# Mutating a nanobody against a YceI-like protein

The target was a lipid/polyisoprenoid-binding YceI-like domain-containing protein: MPLSLRWVAWLALWVALPCVAQQKVHAIDPVQSRFGFEIRTRFGMKIEGLFPRFRGELTESADGHQQVRFRLDAAQVEIPGKDRYTAWMRGEDFFNVAQYPVVEFESFPYSAEVVKQGGEITGNLTIRGITHVETLHVVPAECARPGYDCDVISRGTVLRGRYGMNAWQMALGDRVTFILRGRLQEVRRP

The starting binder was a nanobody (VHH): QVQLQESGGGLVQPGGSLRLSCAASGFNFKTTLISWVRQAPGKGLEVVSDIFRDSTTKYYADSVRGRFTISRDNAKNTLYLQMNSLKPEDTAVYYCAKADEMFFFDDFGYRGPGTQVTVSS

Co-folded model of the target and the binder:
């Protein structure tokens, strides 16, 4: 029995571990970003709302696809300068924030080209605990690094009745247009 | 037909208290936003407070916040306003009001005859 064959058996098949695909997570900057909406009266007057408190993340896959998730603190929703309307928006006829303090959007995967060239981001929007698939239309970028050097601007229009907001039908239109201006936080080095 | 009837007004000294009531009929009170509005001498209408059908979502004007409390009893179709720490500036006719669903931001189209509150210094 050659002793050399037994020493060859000790050459472990140390296969290099597969490189784990990493997702890169980018936080949406709450100071530089703006999350608003508008609704129109039946006579065309515009009512503008704001979500001053929110969190958002953009996840980037190794294959270049992205996903975005927003969580809006609806309990802090405002109609700027209109304290009475702010109370109404937080009440049962609209966001019902006592029961549903969070508005959430979770996108399906989309190509990173959408952020640069414009296009559509589709995902699940949850308002008042009711979820529907909705679409954000992204405006073509104004710069080479959208989210860092310029805003990512998008708009999405929904029908409020689909989310149980059926009050004031004779005074308010059914369309609610969300308007998002997004910036990303820079990655910090130690 | 919509009917609203206010009561509980009167003459009171500064720092005193009053409780207003409004009896409602002719509409579905328990599903309706109801408000107190007031009109001081020579002035326009001021919204004092709103209360939503959940009885917990409320609005108060800055001039009354912390002193007035709106409440409702949906079983009795009755709206209340507890007014504490009354000031001469609170002197007004107080109305219970229901919004006209056609005018989201406008005048309350349905009001009672009102109840006078006078706070004499």
């Amino acid at each position: 029995m050659p002793l050399s064959l037994r020493w060859v058996a000790w050459l472990a098949l140390w296969v290099a571990l597969p490189c784990v695909a990493q997702q890169k997570v980018h936080a949406i900057d709450p100071v530089q970003s703006r999350f608003g909406f508008e609704i129109r009266t039946r006579f065309g007057m515009k009512i503008e709302g704001l979500f001053p408190r929110f969190r958002g993340e953009l996840t980037e896959s190794a294959d270049g696809h992205q996903q975005v998730r927003f969580r809006l603190d609806a309990a802090q929703v405002e109609i700027p300068g209109k304290d009475r309307y702010t109370a109404w928006m937080r009440g049962e006829d609209f966001f019902n924030v006592a029961q549903y303090p969070v508005v959430e959007f979770e996108s399906f995967p989309y190509s990173a080209e959408v952020v640069k060239q414009g296009g559509e981001i589709t995902g699940n929007l949850t308002i008042r605990g009711i979820t529907h698939v909705e679409t954000l239309h992204v405006v073509p970028a104004e710069c080479a690094r959208p989210g860092y050097d310029c805003d990512v601007i998008s708009r999405g229009t929904v029908l409020r009745g689909r989310y149980g907001m059926n009050a004031w039908q004779m005074a308010l239109g059914d369309r609610v247009t969300f308007i998002l201006r997004g910036r990303l936080q820079e990655v910090r080095r130690p | 037909q919509v009917q609203l009837q206010e009561s509980g007004g009167g003459l009171v000294q500064p720092g005193g208290s009053l409780r207003l009531s409004c009896a409602a009929s002719g509409f579905n009170f328990k599903t309706t936003l109801i408000s107190w509005v007031r009109q001081a001498p020579g002035k326009g209408l001021e919204v004092v407070s709103d209360i939503f059908r959940d009885s917990t979502t409320k609005y108060y004007a800055d001039s009354v916040r912390g002193r007035f409390t709106i409440s409702r009893d949906n079983a009795k179709n009755t709206l209340y306003l507890q007014m504490n720490s009354l000031k001469p500036e609170d002197t007004a006719v107080y109305y219970c009001a229901k919004a006209d669903e056609m005018f989201f931001f406008d005048d309350f189209g349905y009001r009672g005859p009102g109840t006078q509150v006078t706070v004499s210094s």

Residues are numbered sequentially along each chain, without an antibody numbering scheme, and belong to the binder unless assigned to the target.

The site on the target included a helical segment bearing R84, Y85 and W88, an acidic loop with E92 and D93, strand residues M45 and I47, and a largely nonpolar loop with W168, M170, A171 and L172. The nanobody approached it with its three binding loops, CDR1 to CDR3, and part of its framework.

All structures and effects were computed by comparing predicted interfaces, and none was measured. Each round was judged against the parent sequence, the best design up to that point.

## Round 1: A99I

A99, in CDR3, rested against target W168. With isoleucine in its place, predicted affinity was higher, and the mutation was kept.

I99 reached target W88 as well as W168, suggesting that the larger aliphatic side chain filled space between the two tryptophans. Nearby, E101 gained contact with target W168, while F104 lost contact with target I47.

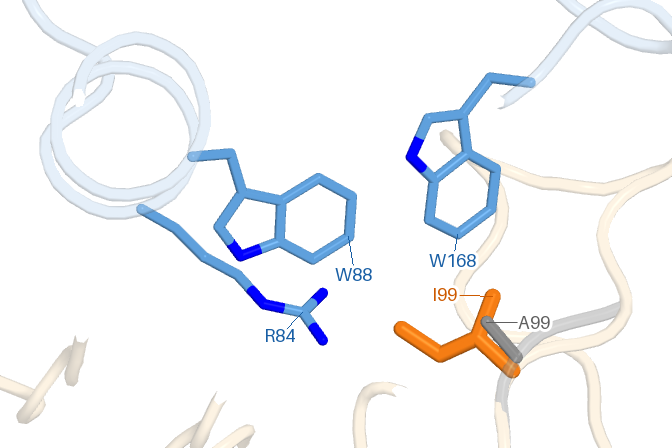
A99I is shown with the old side chain in gray, the new one in orange, and target R84, W88 and W168 in blue. Dashes in these pictures mark polar contacts in a single prediction; the text follows the consensus of the predictions, so the two can differ.

## Round 2: F52S + K58E

In CDR2, F52 lay against target W88, G91 and D93, whereas K58 only grazed target A87. The double mutant was a poorer predicted binder and was set aside.

It could not be placed on the target with confidence. Removing an aromatic contact or reversing the charge at position 58 might have been responsible, but this round did not separate them.

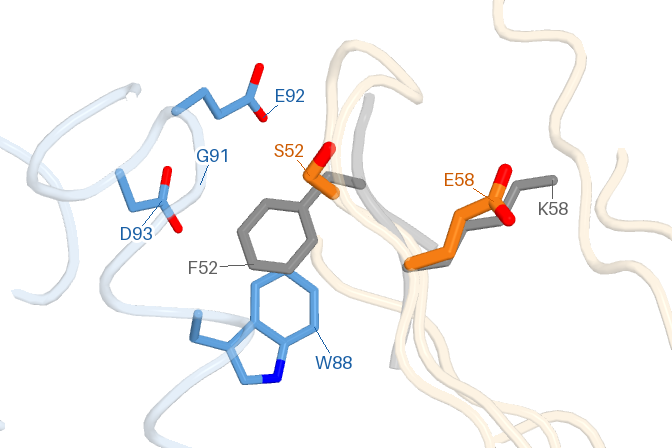
F52S + K58E is shown with target W88, G91, E92 and D93.

## Round 3: F105G

The ring of F105, in CDR3, touched target T41, I47 and Y85. Replacing it with glycine was predicted to strengthen binding, and this variant became the parent sequence.

G105 made a backbone hydrogen bond to target R84. F104 regained target I47, F103 met target F43 and F52 met target E92, although E101 left target W168. Removing the ring probably let the loop settle more favorably, which shows how a residue with several contacts may still hinder its neighbors.

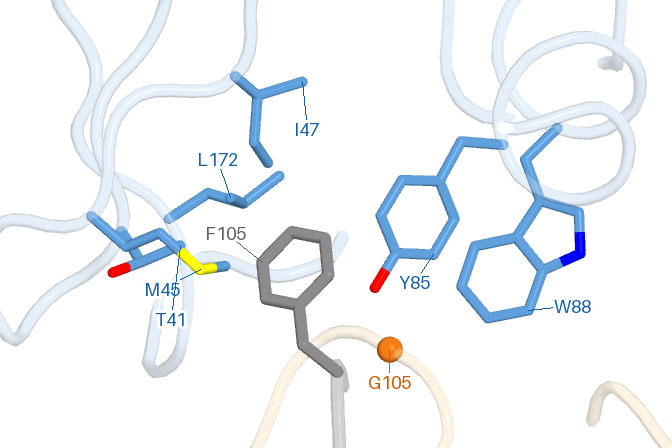
F105G is shown among target T41, M45, I47, Y85, W88 and L172.

## Round 4: D50N + I99L

D50, in CDR2, formed a salt bridge with target R84 and a hydrogen bond to target W88, while I99 touched target W88 and W168. Together the mutations gave a large predicted loss, and neither was kept.

No reliable binding geometry emerged. Asparagine resembles aspartate in shape but lacks its charge, making the lost salt bridge a plausible cause. The different branching of leucine could also have contributed.

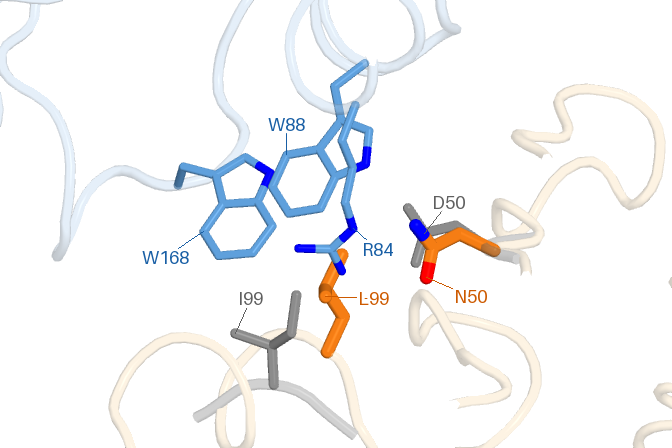
D50N + I99L is laid onto the parent's pose beside target R84, W88 and W168.

## Round 5: S35R + R53E

S35, in CDR1, made marginal contact with target R84. R53, in CDR2, formed salt bridges with target E92 and D93 and a backbone hydrogen bond to the former. Predicted affinity was far lower for the double mutant, so the parent sequence stood.

The modelled complex was too uncertain to assign contacts. Either mutation could have introduced repulsion, one by placing arginine near target R84 and the other by presenting glutamate to the acidic loop.

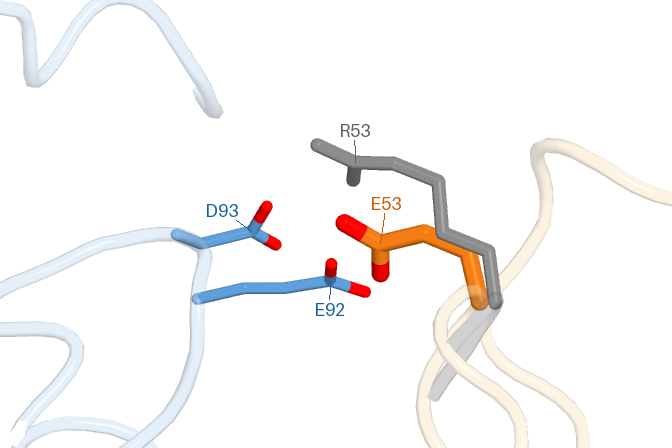
R53E is laid onto the parent's pose beside target E92 and D93.

## Round 6: M102E

M102, in CDR3, leaned on target M170. Glutamate was predicted to be tolerated, but it offered no clear advantage and was not adopted.

E102 still touched target M170. Its methylene groups may have supplied enough nonpolar surface to stand in for methionine.

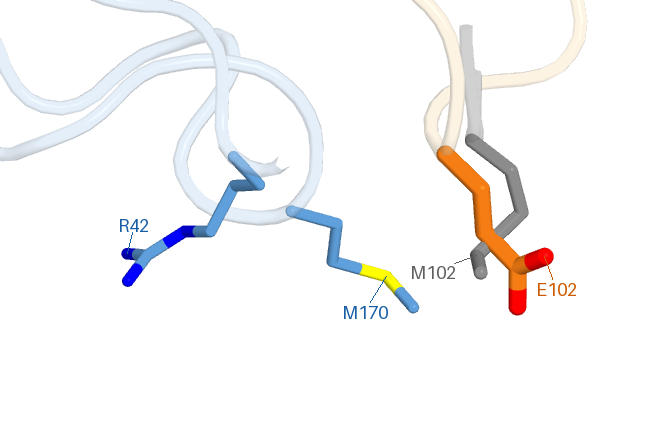
M102E is shown with target R42 and M170.

## Round 7: L33Y + G105K

L33, in CDR1, contacted target W88, and the backbone of G105 was hydrogen-bonded to target R84. This pair of mutations was predicted to be severely damaging and was discarded.

The variant had no dependable placement on the target. Both substitutions added bulk near the helical segment, and lysine also brought positive charge toward target R84, so either could have disturbed the fit.

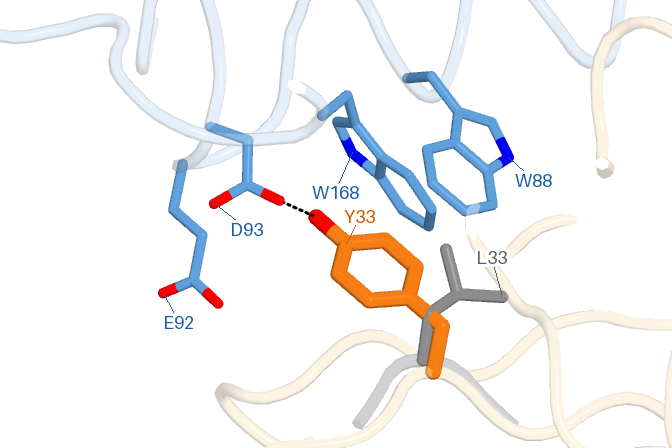
L33Y is shown with target W88, E92, D93 and W168.

## Round 8: D50Y + D54R

D50 bridged to target R84 and hydrogen-bonded to target W88. D54, also in CDR2, touched target E92 and made a backbone hydrogen bond to it despite their like charges. The variant was a far poorer predicted binder, leaving the parent sequence in place.

Its position on the target was unresolved. As in round 4, a large loss accompanied removal of the D50 carboxylate, which suggested that this group mattered, although D50 was never mutated alone.

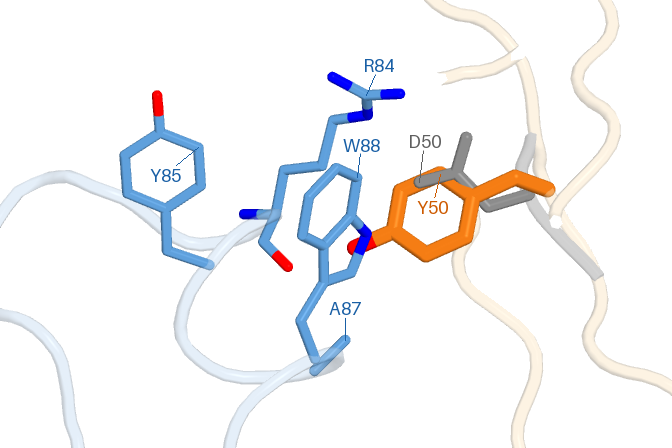
D50Y is laid onto the parent's pose beside target R84, Y85, A87 and W88.

## Round 9: S35L

S35, which just brushed target R84, was next changed alone. Leucine was predicted to weaken binding greatly, and serine was retained.

No trustworthy complex was obtained. Since leucine is uncharged, crowding was a likelier explanation than repulsion, and it could also have applied to arginine in round 5. A residue with little direct contact may still need to be small.

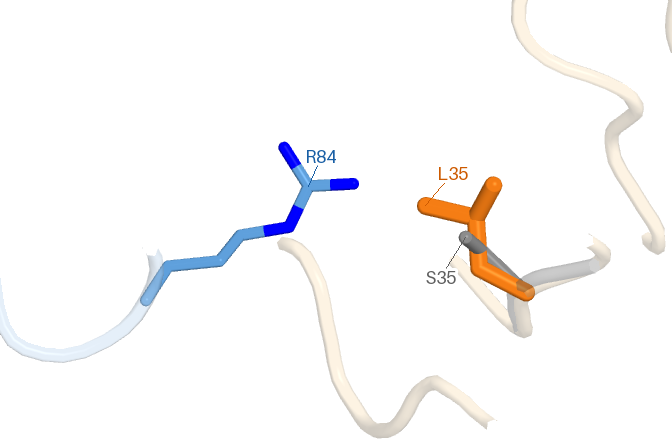
S35L is laid onto the parent's pose beside target R84.

## Round 10: D54Y

D54 held its negative charge close to target E92. With tyrosine there, predicted affinity was essentially unchanged, and the parent sequence was kept.

Y54 preserved both the contact and the backbone hydrogen bond with target E92. T56 gained a hydrogen bond to that glutamate, but R53 lost its packing and salt bridge with it. Any relief of repulsion may thus have been offset.

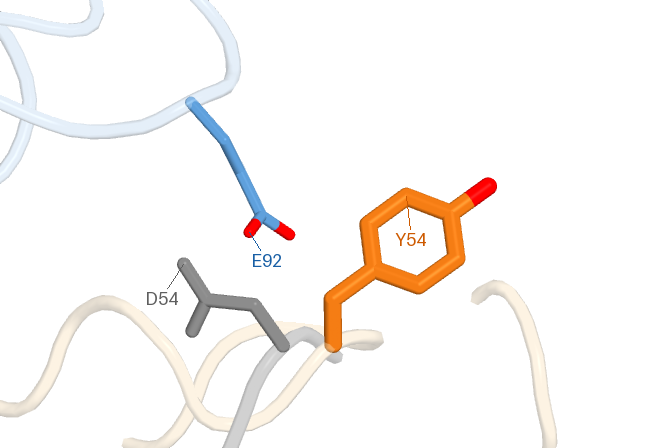
D54Y is shown with target E92.

## Round 11: D106Y

D106, in CDR3, supplied another salt bridge to target R84. Its replacement by tyrosine brought a predicted loss and was not carried forward.

Y106 found no stable partner on the target, and F52 lost contact with target E92. The aromatic ring apparently offered nothing to replace the charge pairing.

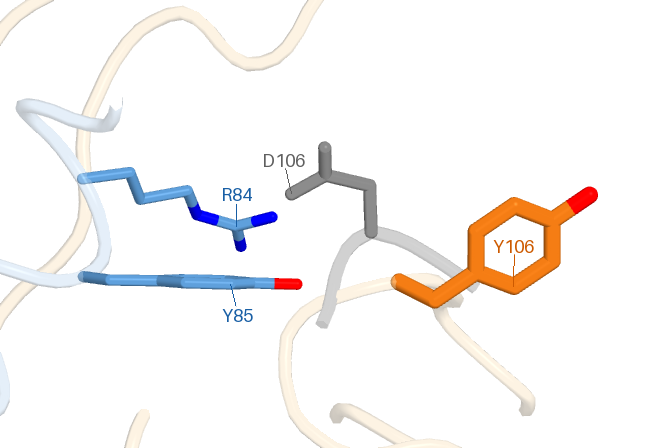
D106Y is shown with target R84 and Y85.

## Round 12: G105Y

G105 engaged target R84 through its backbone. Tyrosine at this position made predicted affinity much lower, so glycine stayed.

Y105 lay against target M45, and the backbone hydrogen bond disappeared. F104 lost target Y85 and F94 while gaining target A171, and E101 touched target W168. Taken with round 3, this suggested that an aromatic ring at position 105 kept F104 from its preferred seat.

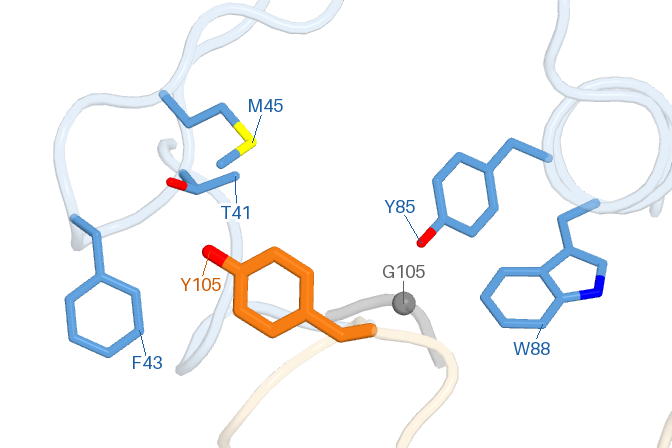
G105Y is shown among target T41, F43, M45, Y85 and W88.

## Round 13: D54K + M102E

D54 adjoined target E92, and M102 touched target M170. Changing both gave neither a clear predicted gain nor a loss, and the parent sequence remained.

K54 contacted target E92, while E102 kept target M170 and added a salt bridge to target R42. T56 and T57 gained hydrogen bonds to target E92. However, the R53 salt bridge to that residue was lost, as were the backbone hydrogen bonds from positions 54 and 105. The new polar contacts seemed merely to replace old ones.

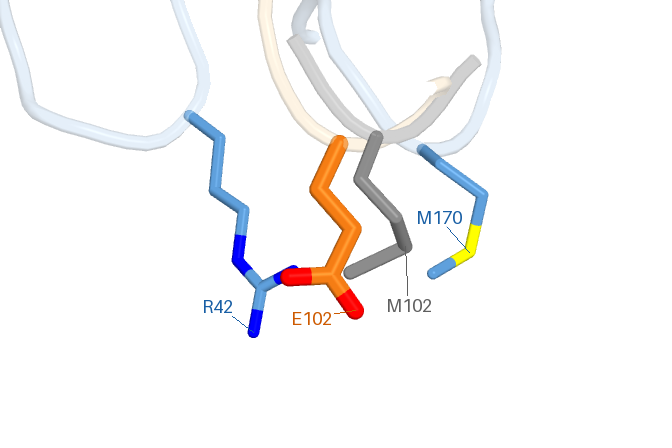
M102E is shown beside target R42 and M170.

## Round 14: D54S + G105E

D54 and G105 made backbone hydrogen bonds to target E92 and R84, respectively. The two mutations were predicted to be tolerated, without improvement, and were not adopted.

S54 kept its backbone bond and added another hydrogen bond to target E92, though R53 lost its own backbone bond there. E105 no longer bonded to target R84 and only skimmed target M45 and Y85. Glycine was evidently not indispensable, although a benefit from serine could have masked a cost from glutamate.

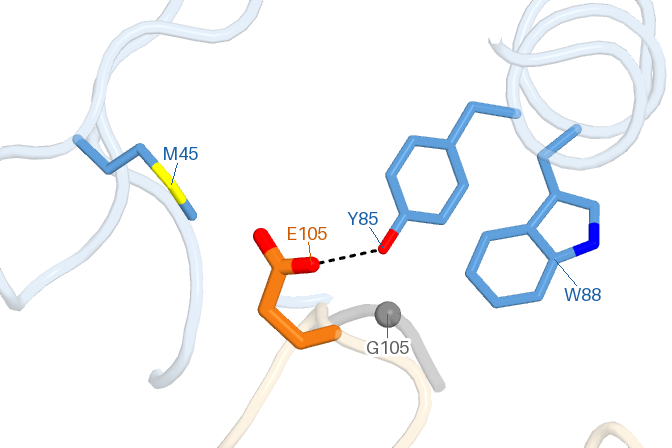
G105E is shown with target M45, Y85 and W88.

## Round 15: D54S + F103T

D54 faced the like-charged target E92, and F103, in CDR3, rested on target F43. This combination was predicted to be advantageous and became the parent sequence.

S54 hydrogen-bonded to target E92, T103 made only slight contact with target A171, and I99 lost contact with target W88. Exchanging repulsion for a hydrogen bond plausibly helped. Yet D54S had brought no net gain in round 14, and neither mutation was tested alone, so the credit belonged to the pair.

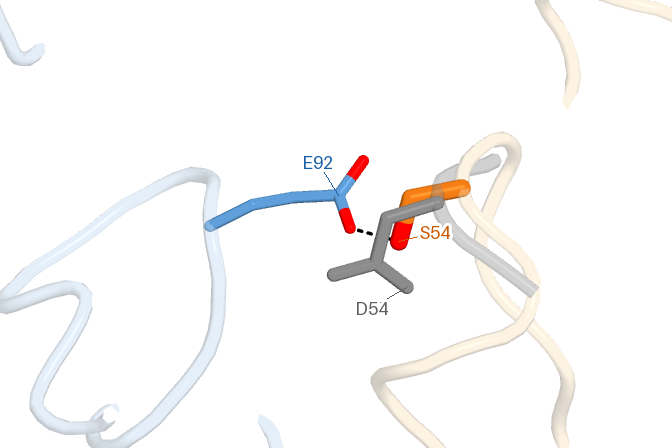
D54S is shown with target E92.

## Round 16: F52S + I99V

F52 touched target W88, E92 and D93, and I99 touched target W168. Shrinking both left predicted affinity about level, and the parent sequence was retained.

S52 and T56 formed hydrogen bonds to target E92, while V99 still reached target W168. These bonds may have compensated for the missing ring. The loss in round 2 might therefore have depended on K58E or on the earlier sequence background.

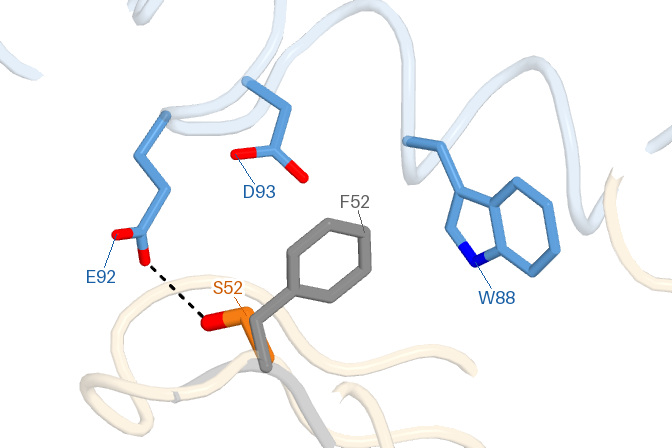
F52S is shown with target W88, E92 and D93.

## Round 17: T32A + L33P

In CDR1, T32 had no persistent contact with the target, while L33 lay against target W88. The double mutant was a better predicted binder, and both mutations were kept.

A32 likewise made no lasting contact, but P33 met target W168. F52 also reached target W168, I99 regained target W88, and T57 hydrogen-bonded to the backbone of target E92. Proline may have reshaped the loop and allowed closer packing around the tryptophans, although a contribution from T32A could not be excluded.

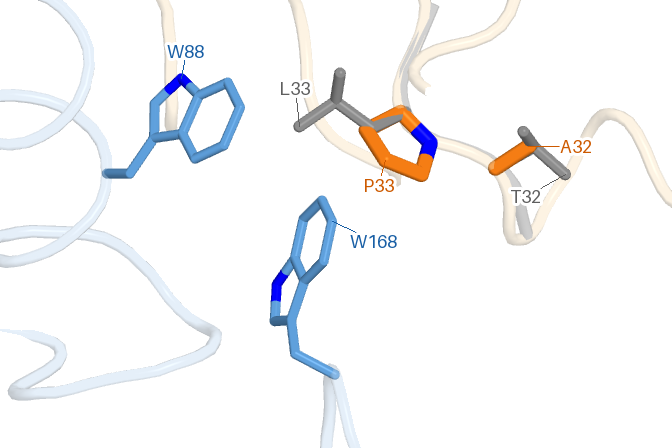
T32A + L33P is shown with target W88 and W168.

## The final design

The best design came from round 17 and carried T32A + L33P + D54S + A99I + F103T + F105G. It was a far better predicted binder than the starting nanobody, and its interface was modelled with confidence.

Its sequence was: QVQLQESGGGLVQPGGSLRLSCAASGFNFKTAPISWVRQAPGKGLEVVSDIFRSSTTKYYADSVRGRFTISRDNAKNTLYLQMNSLKPEDTAVYYCAKIDEMTFGDDFGYRGPGTQVTVSS

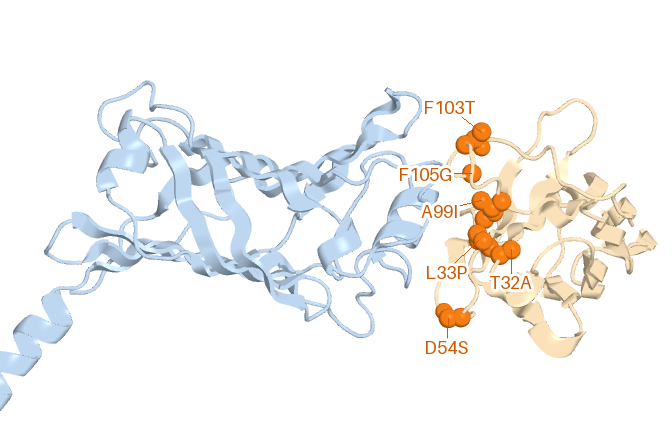
The final complex is shown with the target in pale blue, the binder in pale orange, and side chains that differ from the start as orange spheres.

## What the predictions favored

The predictions favored nonpolar packing around target W88 and W168, supplied by P33, F52, I99 and F104. F104 was never mutated, but it sat in a broad hydrophobic patch that also included target I47, Y85, M89, F94, A171 and L172. Glycine at position 105 appeared to help seat it, whereas phenylalanine and tyrosine there were disfavored.

Around target R84, the preferred arrangement was aspartate at positions 50 and 106, with a small serine at 35. Single mutations supported keeping S35 and D106, while the evidence for D50 came from pairs. Added bulk at 35 and loss of either acid were the changes to avoid.

At target E92, the favored design used neutral hydrogen-bonding side chains, S54 and T57. Position 54 accepted varied chemistry, and position 102 took methionine or glutamate against target M170. An acid at 53, tyrosine at 33 and lysine at 105 each appeared only in a pair with a large predicted loss, and so warranted caution. Overall, predicted affinity seemed to depend more on how the loops fitted together against the target than on the size of any one side chain.